The target is inositol monophosphatase from Pseudomonadota.

Target sequence: MRYSANLNIILKAIEKATSHMPRDFIELENLQSNPTSAVKFAAACYNRVKQVLADEFSKLRPEYNLIFSDEKNLIRSQDAEYSYIIHPVDGFDNLIRANPDFTVAVALQHRAINGQKESISAAISKVFGGEAFYCEKGFGAYANNRRIRVSRRNSGELLIASEEPSLLTEKNQSLRSYGCRTLELAYVASSRLEKAIFKNQNYELYKPFTLLAKEAGGKIIEEETKIIVSN

Starting binder: LVKLRKGPAEDDLRDIDRMLKKWKDNPAAQIKVYKANKELFEDTAEVDKDDPEVYEEILRVIAKIEARIAELEGQL

Predicted starting complex, target first:
């Protein structure tokens, strides 16, 4: 089974950037009695992942812009056709607490001449647990080399991650909250949630990863104040 | 069985060539990028070794990258 160069670059870079995180996680567990030390250590982990990803993408694709979730970007060209959208750690508050619900996520975005943006490939790595979710446009969604698809559950108990819990108005809607948007996207894509609802704040940094849900057969509804990703 | 990816290695090389045209005044930098991508294709060839058509395509792309590096080295 062969991946394109686009997805291979992302997957290999994430693997390299996360190689020390199992050891980092053990250290974070030991630091919880000193919250200031835990925050500093988690920030160092974030910056190391960021630096490794920046170095790998700069080596292989020096003309591509690098857009980071902290918005401290590396802009190579105002007219660049391609950008990496990079979350060195999504769910950072979870990482601080040694809570395993965090990811490293990277997407490749293309900008057409008319300014229209589209996602080409995306990967979301749940580092603790060893699950890598990934896709290329038109080729389906995968987790650890297995095809994944959205849930076929449309009745009975429905599991919904929502940043606005008041939107769950029906008795059969059961709230989940993981504190990590890309993880919730991956769980919709892999039939673990029927729906994820996000506020629109910072959505531009997460929109490229909705490709995973689309390639898994899901639906994306963008409303004025929220985004709904569903089976 | 589900195909994970479909795209010829020639398309990947064409994208690299187009990217590096913007660096025409810096052959040393172009060489570094071609070498990094050659290594990526070599790793990919090992993964696809048991698919003769894919393997042979990747080897042709590697050879083209080597020719580009040699031409650029002549400009140093």
């Amino acid at each position: 089974m062969r991946y394109s160069a686009n997805l291979n670059i992302i997957l290999k870079a994430i693997e390299k950037a996360t190689s020390h995180m199992p050891r980092d996680f053990i250290e974070l567990e030991n630091l919880q009695s000193n919250p200031t030390s835990a925050v500093k250590f988690a920030a160092a982990c974030y910056n190391r992942v960021k630096q490794v990803l920046a170095d790998e993408f700069s080596k292989l694709r020096p003309e591509y812009n690098l857009i980071f979730s902290d918005e401290k970007n590396l802009i190579r060209s105002q007219d660049a056709e391609y950008s990496y959208i990079i979350h060195p750690v999504d769910g950072f508050d979870n990482l601080i607490r040694a809570n395993p619900d965090f990811t490293v996520a990277v997407a490749l975005q293309h900008r057409a001449i008319n300014g229209q943006k589209e996602s080409i490939s995306a990967a979301i790595s749940k580092v603790f647990g060893g699950e890598a979710f990934y896709c290329e446009k038109g080729f389906g969604a995968y987790a650890n080399n297995r095809r994944i698809r959205v849930s076929r559950r449309n009745s009975g108990e429905l599991l919904i991650a929502s940043e606005e819990p008041s939107l769950l108005t029906e008795k059969n809607q059961s709230l989940r909250s993981y504190g990590c948007r890309t993880l919730e996207l991956a769980y919709v894509a892999s039939s673990r949630l029927e729906k994820a609802i996000f506020k629109n704040q910072n959505y531009e940094l997460y929109k490229p990863f909705t490709l995973l849900a689309k390639e898994a057969g899901g639906k994306i509804i963008e409303e004025e104040t929220k985004i709904i990703v569903s089976n | 069985l589900v195909k994970l990816r479909k795209g010829p290695a020639e398309d990947d090389l064409r994208d690299i060539d187009r990217m590096l045209k913007k660096w025409k005044d810096n052959p040393a930098a172009q060489i570094k990028v071609y070498k990094a991508n050659k290594e990526l294709f070599e790793d990919t060839a090992e993964v696809d070794k048991d698919d003769p058509e894919v393997y042979e395509e990747i080897l042709r792309v590697i050879a083209k990258i080597e020719a580009r590096i040699a031409e650029l080295e002549g400009q140093l």

All structures and binding outcomes here are computer predictions, reflecting a model's assessment of the interface rather than any measurement.

## Mutant 1

What does Arg5→Met + Val54→Met + Glu57→Leu do to the starting binder? Arg5, in the opening loop, rests against target Tyr3, while the other two, in helix 3, make no lasting contact.

Predicted affinity hardly moves, so the start remains the incumbent, the design each mutant builds on. Met5 lies against target Arg2 instead, perhaps an even trade.

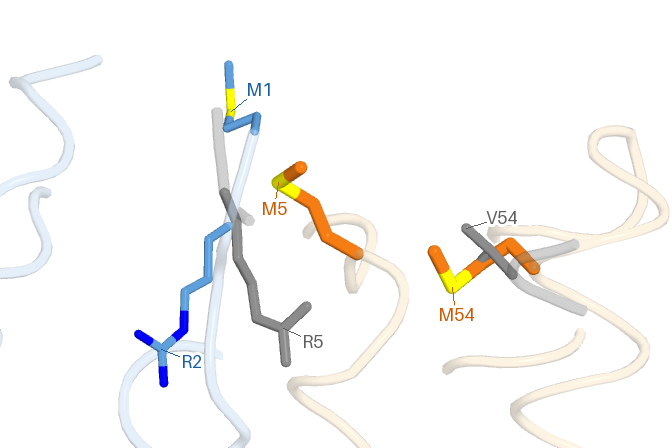
Arg5→Met and Val54→Met with target Met1 and Arg2, the old binder overlaid on the new pose (old side chains gray, new orange, target blue). Dashes in these pictures mark polar contacts in a single prediction; a bond that most other predictions lack is treated as absent in the text.

## Mutant 2

Does Val2→Ile + Thr44→Asn matter, when loop residue Val2 has no stable partner and Thr44, in helix 2, only grazes target Asn8?

The pair is predicted to weaken binding. The new residues behave much like the old, leaving the loss unexplained.

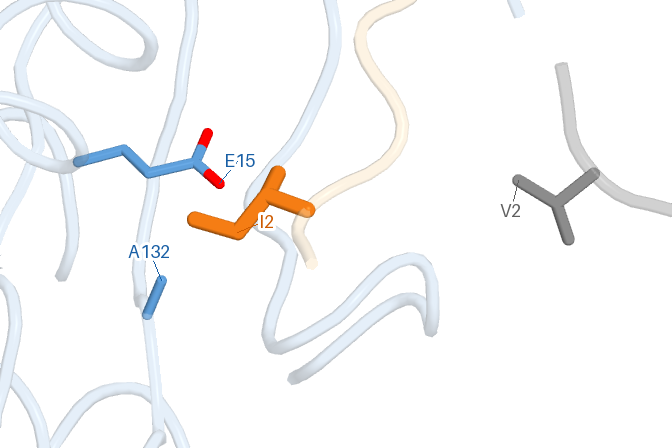
Val2→Ile, overlaid on the new pose, with target Glu15 and Ala132.

## Mutant 3

What about Lys3→Pro + Thr44→Asn, pairing that same helix position with a loop lysine that holds nothing on the target?

This scores below the incumbent, although Asn44 hydrogen-bonds to target Asn8 and Lys12. Proline may restrict the loop, but the contacts show no clear cause.

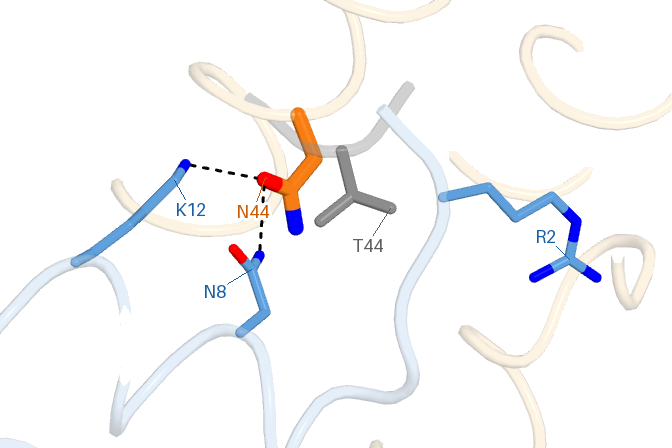
Thr44→Asn with target Arg2, Asn8 and Lys12.

## Mutant 4

What follows from Lys6→Pro + Pro8→Ala + Asp15→Tyr? None of the old residues, spanning the loop and helix 1, steadily engages the target.

Predicted affinity increases greatly, and this becomes the incumbent. The pose shifts: Tyr15 nestles against target Arg61, Tyr64 and Tyr82, hydrogen-bonding to Tyr64, and binder Lys3 pairs backbones with target Tyr3. Binder Arg18 loses its salt bridge to target Glu81. Both aromatic packing and the relocated proline could contribute.

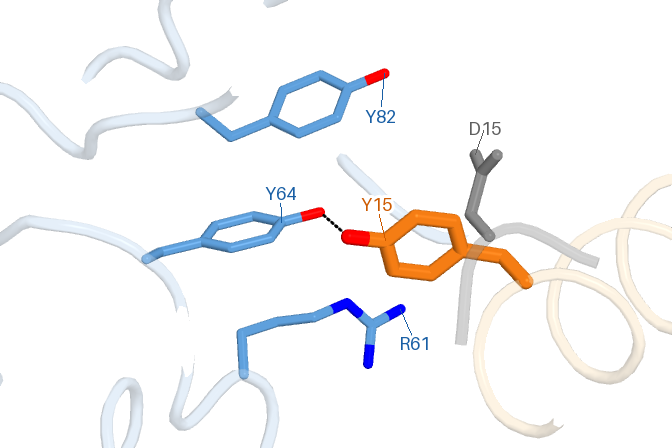
Asp15→Tyr with target Arg61, Tyr64 and Tyr82.

## Mutant 5

How does Leu4→Glu + Asp12→Thr + Asp43→Ser fare? Leu4's backbone hydrogen-bonds to target Arg2, while Asp12 and Asp43 form salt bridges with target Arg61 and Lys12, respectively.

The result is a predicted loss. Ser43 still hydrogen-bonds to that lysine, but both bridges disappear, as does the loop's backbone pairing with target Tyr3. Any of these could be responsible.

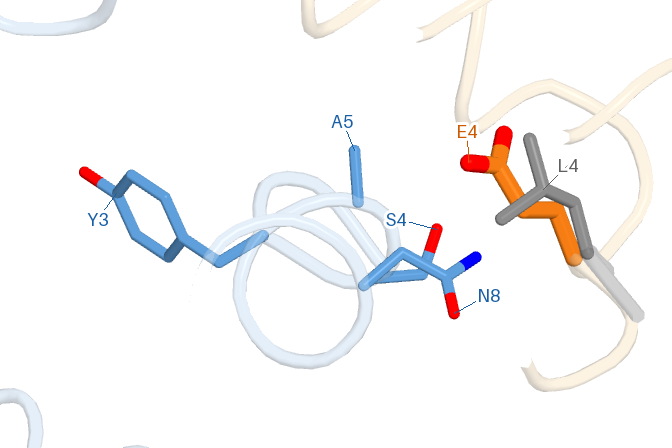
Leu4→Glu with target Tyr3, Ser4, Ala5 and Asn8.

## Mutant 6

What happens in helix 2 with Asn37→Asp + Asp48→Glu? Asn37 hydrogen-bonds to target Arg61 and the Leu60 backbone, and Asp48 pairs with target Arg2.

Predicted affinity decreases. Asp37 gains a salt bridge to target Arg61 but, lacking an amide donor, gives up the backbone bond. Glu48 loses its partner, so the cost may be shared.

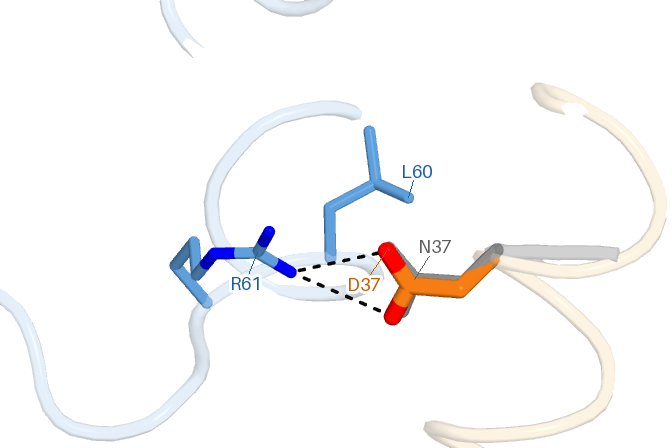
Asn37→Asp with target Leu60 and Arg61.

## Mutant 7

What comes of Leu4→Glu + Arg5→Tyr + Asp12→Tyr? Leu4 and Asp12 contact target Arg2 and Arg61, respectively. Arg5 stretches along target Arg2, Tyr3, Ser4 and Phe139 and forms a salt bridge with Glu136.

The changes are predicted to destabilize the complex severely. Tyr5 merely brushes target Arg2, and Tyr12 replaces a salt bridge with a hydrogen bond. Lost loop packing and charge pairing probably both count.

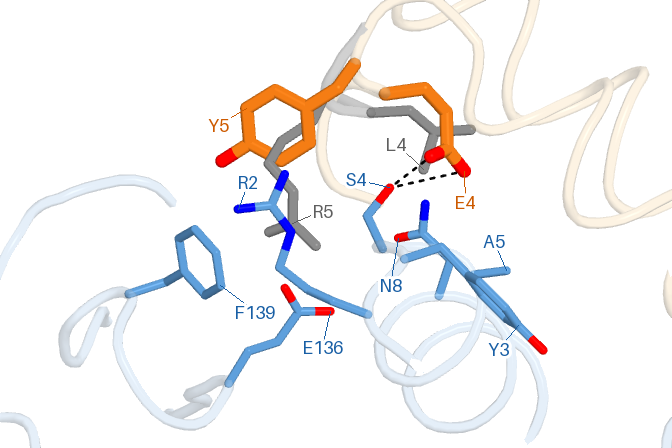
Arg5→Tyr and Leu4→Glu with target Arg2, Ser4, Glu136 and Phe139.

## Mutant 8

And Arg5→Tyr + Ala8→Leu + Asp43→His? Besides the well-connected arginine, this replaces an alanine skimming target Tyr3 to Ala5 and the partner of target Lys12.

It scores far below the incumbent. Tyr5 retains only target Arg2, and His43 scarcely reaches the lysine. Leu8 presses on target Ser4, where its bulk may displace the binder's loop.

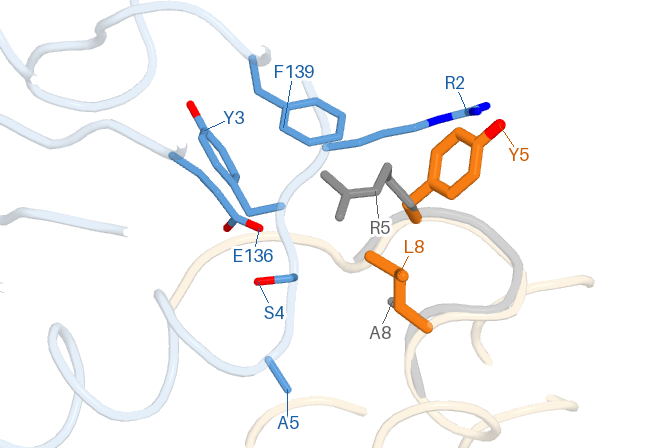
Arg5→Tyr and Ala8→Leu with target Arg2, Ser4, Glu136 and Phe139.

## Mutant 9

Where does Lys3→Pro + Trp23→Phe + Thr44→Asn lead? Lys3 pairs backbones with target Tyr3, Trp23 in helix 1 covers target Pro62 and hydrogen-bonds to Glu63, and Thr44 grazes target Asn8.

Predicted binding is essentially unchanged, and the incumbent stays. Pro3 preserves the pairing. Phe23 keeps only target Pro62, a loss perhaps offset by new hydrogen bonds from Asn44 and Tyr15 to target Asn8 and Glu63.

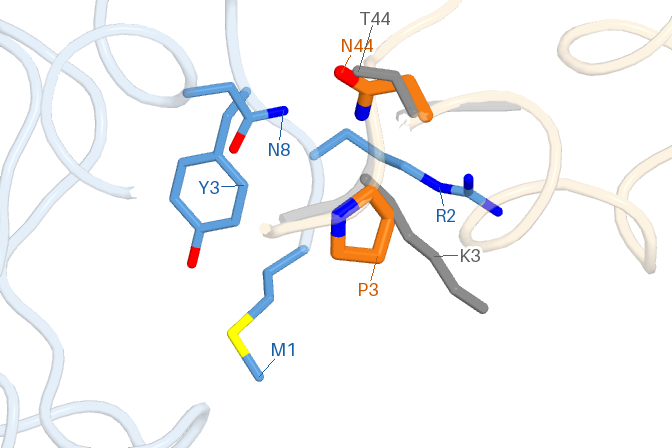
Lys3→Pro and Thr44→Asn with target Arg2, Tyr3 and Asn8.

## Mutant 10

What is the effect of Asp43→Glu + Glu56→Ala? Asp43 pairs with target Lys12, whereas Glu56, in helix 3, has no regular partner.

A predicted gain makes this the incumbent. Glu43 keeps the salt bridge, and the binder's loop adds contacts with target Asn8 and Glu15. The longer acid may fit more comfortably, though neither change is tested alone.

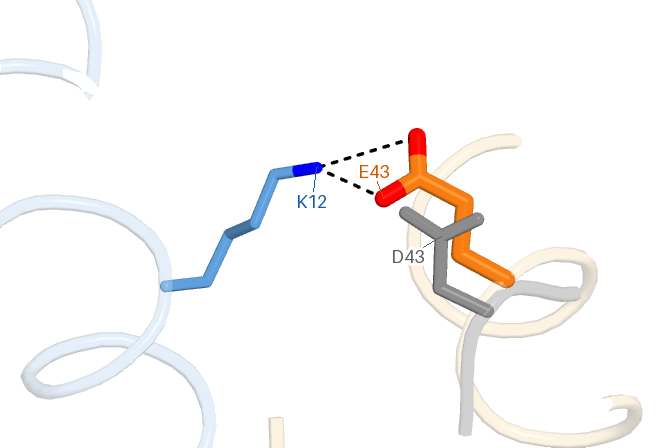
Asp43→Glu with target Lys12.

## Mutant 11

How does Lys3→Pro + Glu43→Asp + Asp51→Asn compare? Lys3 sits near the like-charged target Arg2, which loop residue Asp51 holds in a salt bridge. Glu43 pairs with target Lys12.

It scores level with the incumbent and is set aside. Asp43 keeps its bridge, while Asn51 nearly lets go of the arginine. Removing one repulsion and one attraction may balance out.

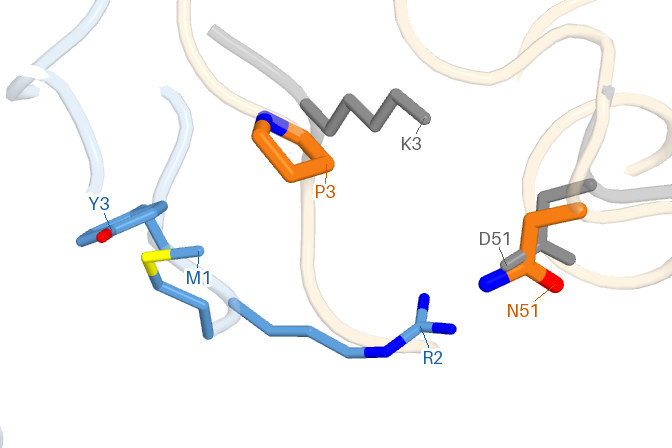
Lys3→Pro and Asp51→Asn with target Met1, Arg2 and Tyr3.

## Mutant 12

What does Leu1→Asn + Arg5→Phe + Ile16→Trp bring? Leu1 touches target Lys12 and Glu15, Arg5 reaches target Glu136 and Phe139, and Ile16 in helix 1 brushes target Arg61.

Predicted affinity decreases sharply. Asn1 disengages, and Phe5 loses both of those partners. Trp16 spreads over target Leu60 to Glu63, possibly crowding binder Tyr15 and Met19, which lose their packing against target Arg61.

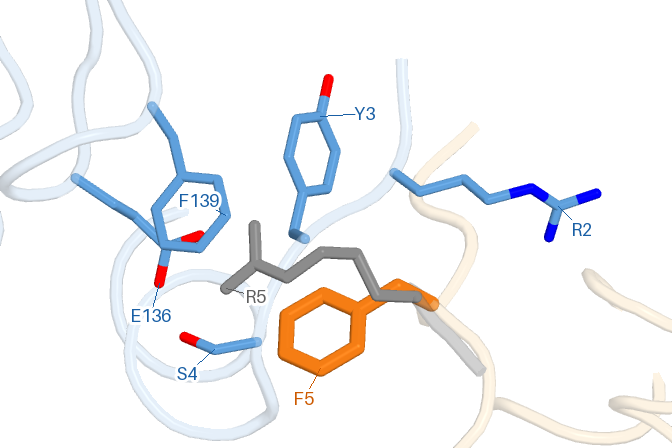
Arg5→Phe with target Arg2, Tyr3, Glu136 and Phe139.

## Mutant 13

What about Ala8→Leu + Asp12→Glu + Leu40→Ser? Ala8 makes only glancing contact, Asp12 pairs with target Arg61, and Leu40 in helix 2 sits against target Ile9, Lys12 and Leu60.

The predicted loss is large. Ser40 exchanges that packing for hydrogen bonds to the lysine, Glu12 lacks the salt bridge, and Leu8 again meets target Ser4. Uncovering the hydrophobic patch is one plausible cause.

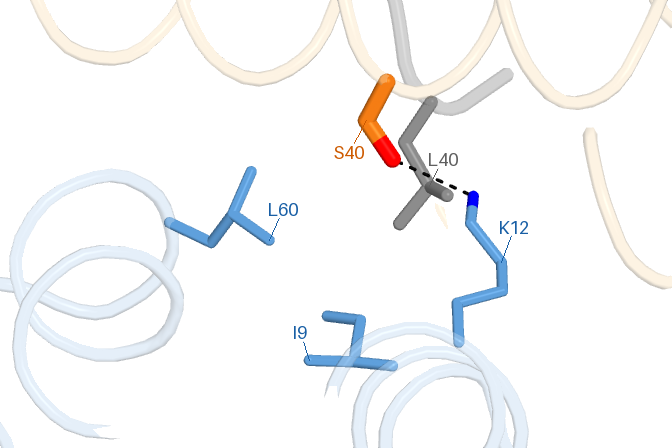
Leu40→Ser with target Ile9, Lys12 and Leu60.

## Mutant 14

How does the complex respond to Asp12→Glu + Asn37→Tyr? Both old residues engage target Arg61, and Asn37 also bonds to the target's Leu60 backbone.

The pair is predicted to destabilize it. Those interactions survive, while the binder's first two residues rearrange their contacts. Accommodating the larger ring might be costly, but the cause is unclear.

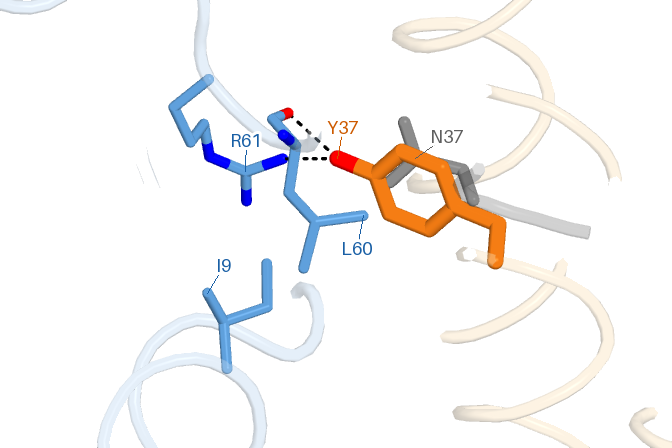
Asn37→Tyr with target Ile9, Leu60 and Arg61.

## Mutant 15

What results from Asn37→Asp + Asp51→Glu, replacing that same amide and an acid paired with target Arg2?

The mutant scores below the incumbent. Asp37 again bridges to target Arg61 without the backbone bond, and Glu51 loses contact. The repetition suggests that the amide matters, though each time an acid also loses target Arg2.

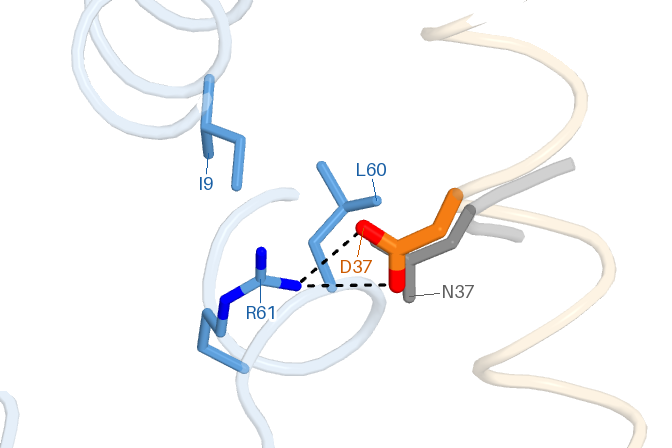
Asn37→Asp with target Ile9, Leu60 and Arg61.

## Mutant 16

What does Tyr15→Trp + Met19→Leu do in helix 1? Tyr15 contacts target Arg61, Tyr64 and Tyr82, and Met19 lies across target Arg61, Pro62 and Glu63.

It is predicted to weaken binding. Trp15 keeps the two tyrosines and Leu19 only the glutamate. Neither covers the arginine, suggesting that shape counts as well as hydrophobicity.

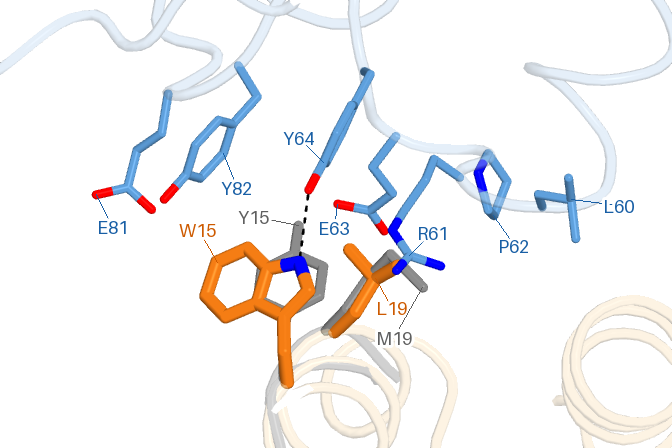
Tyr15→Trp and Met19→Leu with target Arg61 to Tyr64 and Tyr82.

## Mutant 17

And Lys3→Arg + Arg5→Tyr + Tyr15→Asp? Lys3 and Arg5 pair backbones with target Tyr3, Arg5 bridges to target Glu136, and Tyr15 occupies the patch around target Tyr64.

Predicted affinity holds about steady, and the incumbent remains. Asp15 disengages and the bridge disappears, so the contacts do not readily explain the tie. Unlike in earlier mutants, however, Tyr5 keeps the backbone pairing and touches target Phe139, which may help.

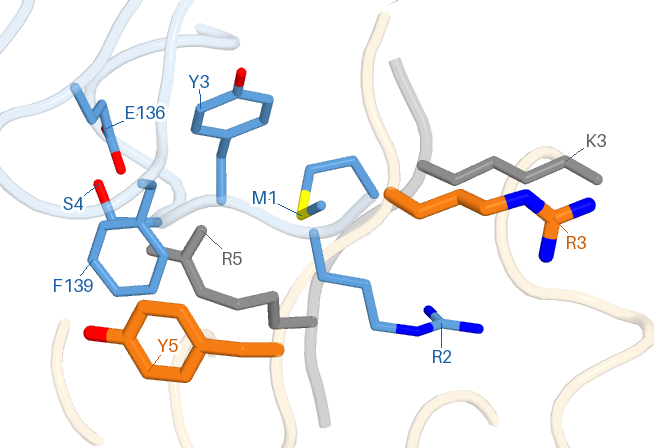
Arg5→Tyr and Lys3→Arg with target Arg2, Tyr3, Glu136 and Phe139.

## Mutant 18

What follows from Val2→Ile + Asp12→Glu + Ala29→Phe? Val2 touches target Tyr3, Asn8 and Leu11, Asp12 pairs with target Arg61, and Ala29 in helix 2 has no lasting contact.

The combination is predicted to strengthen binding and is kept. Ile2 settles against target Ser4, Leu7 and Tyr134, Glu12 maintains the bridge, and Phe29 reaches target Pro62. Added nonpolar packing is a likely reason, though no change is isolated.

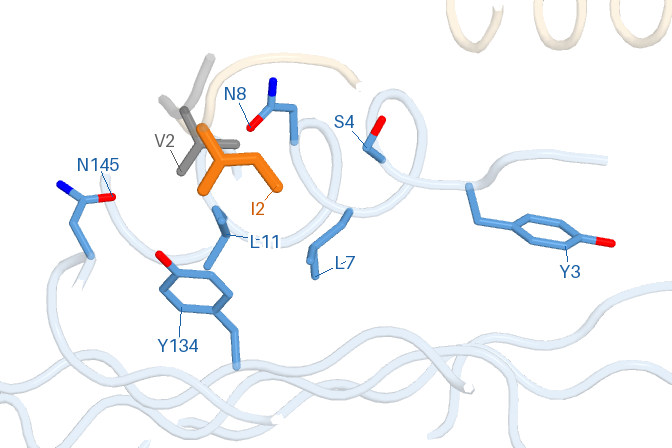
Val2→Ile with target Ser4, Leu7, Asn8 and Tyr134.

## What the target wants

Mutant 18 is the best overall, inheriting the changes of mutants 4 and 10 and scoring far above the start: LIKLRPGAAEDELRYIDRMLKKWKDNPAFQIKVYKANKELFEETAEVDKDDPEVYAEILRVIAKIEARIAELEGQL

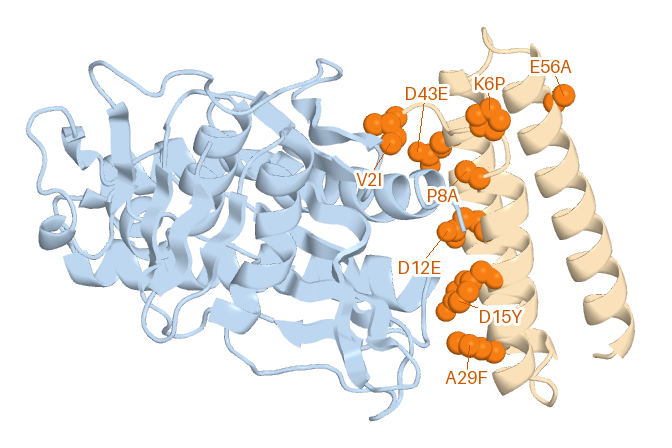
The final complex, with the target pale blue, the binder pale orange and side chains that differ from the start as orange spheres.

The predictions favor a binder loop running along the target's N-terminus, with an aliphatic residue at position 2 and Arg5 reaching target Glu136 and Phe139. They also favor covering the target's Arg61 to Tyr64 stretch with flexible Met19 and aromatics at binder positions 15, 23 and 29. Neither Arg5 nor Tyr15 is indispensable, since one mutant replaces both without predicted loss.

Elsewhere, the favored binder has an amide at 37 for the target's Leu60 backbone, a hydrophobic residue at 40 for target Ile9, and acids at 12 and 43 for target Arg61 and Lys12. Because changes always come in groups, the warnings are tentative: avoid bulk at binder positions 8 and 16, aspartate or tyrosine at 37, a small polar residue at 40, and neutralizing those two acids.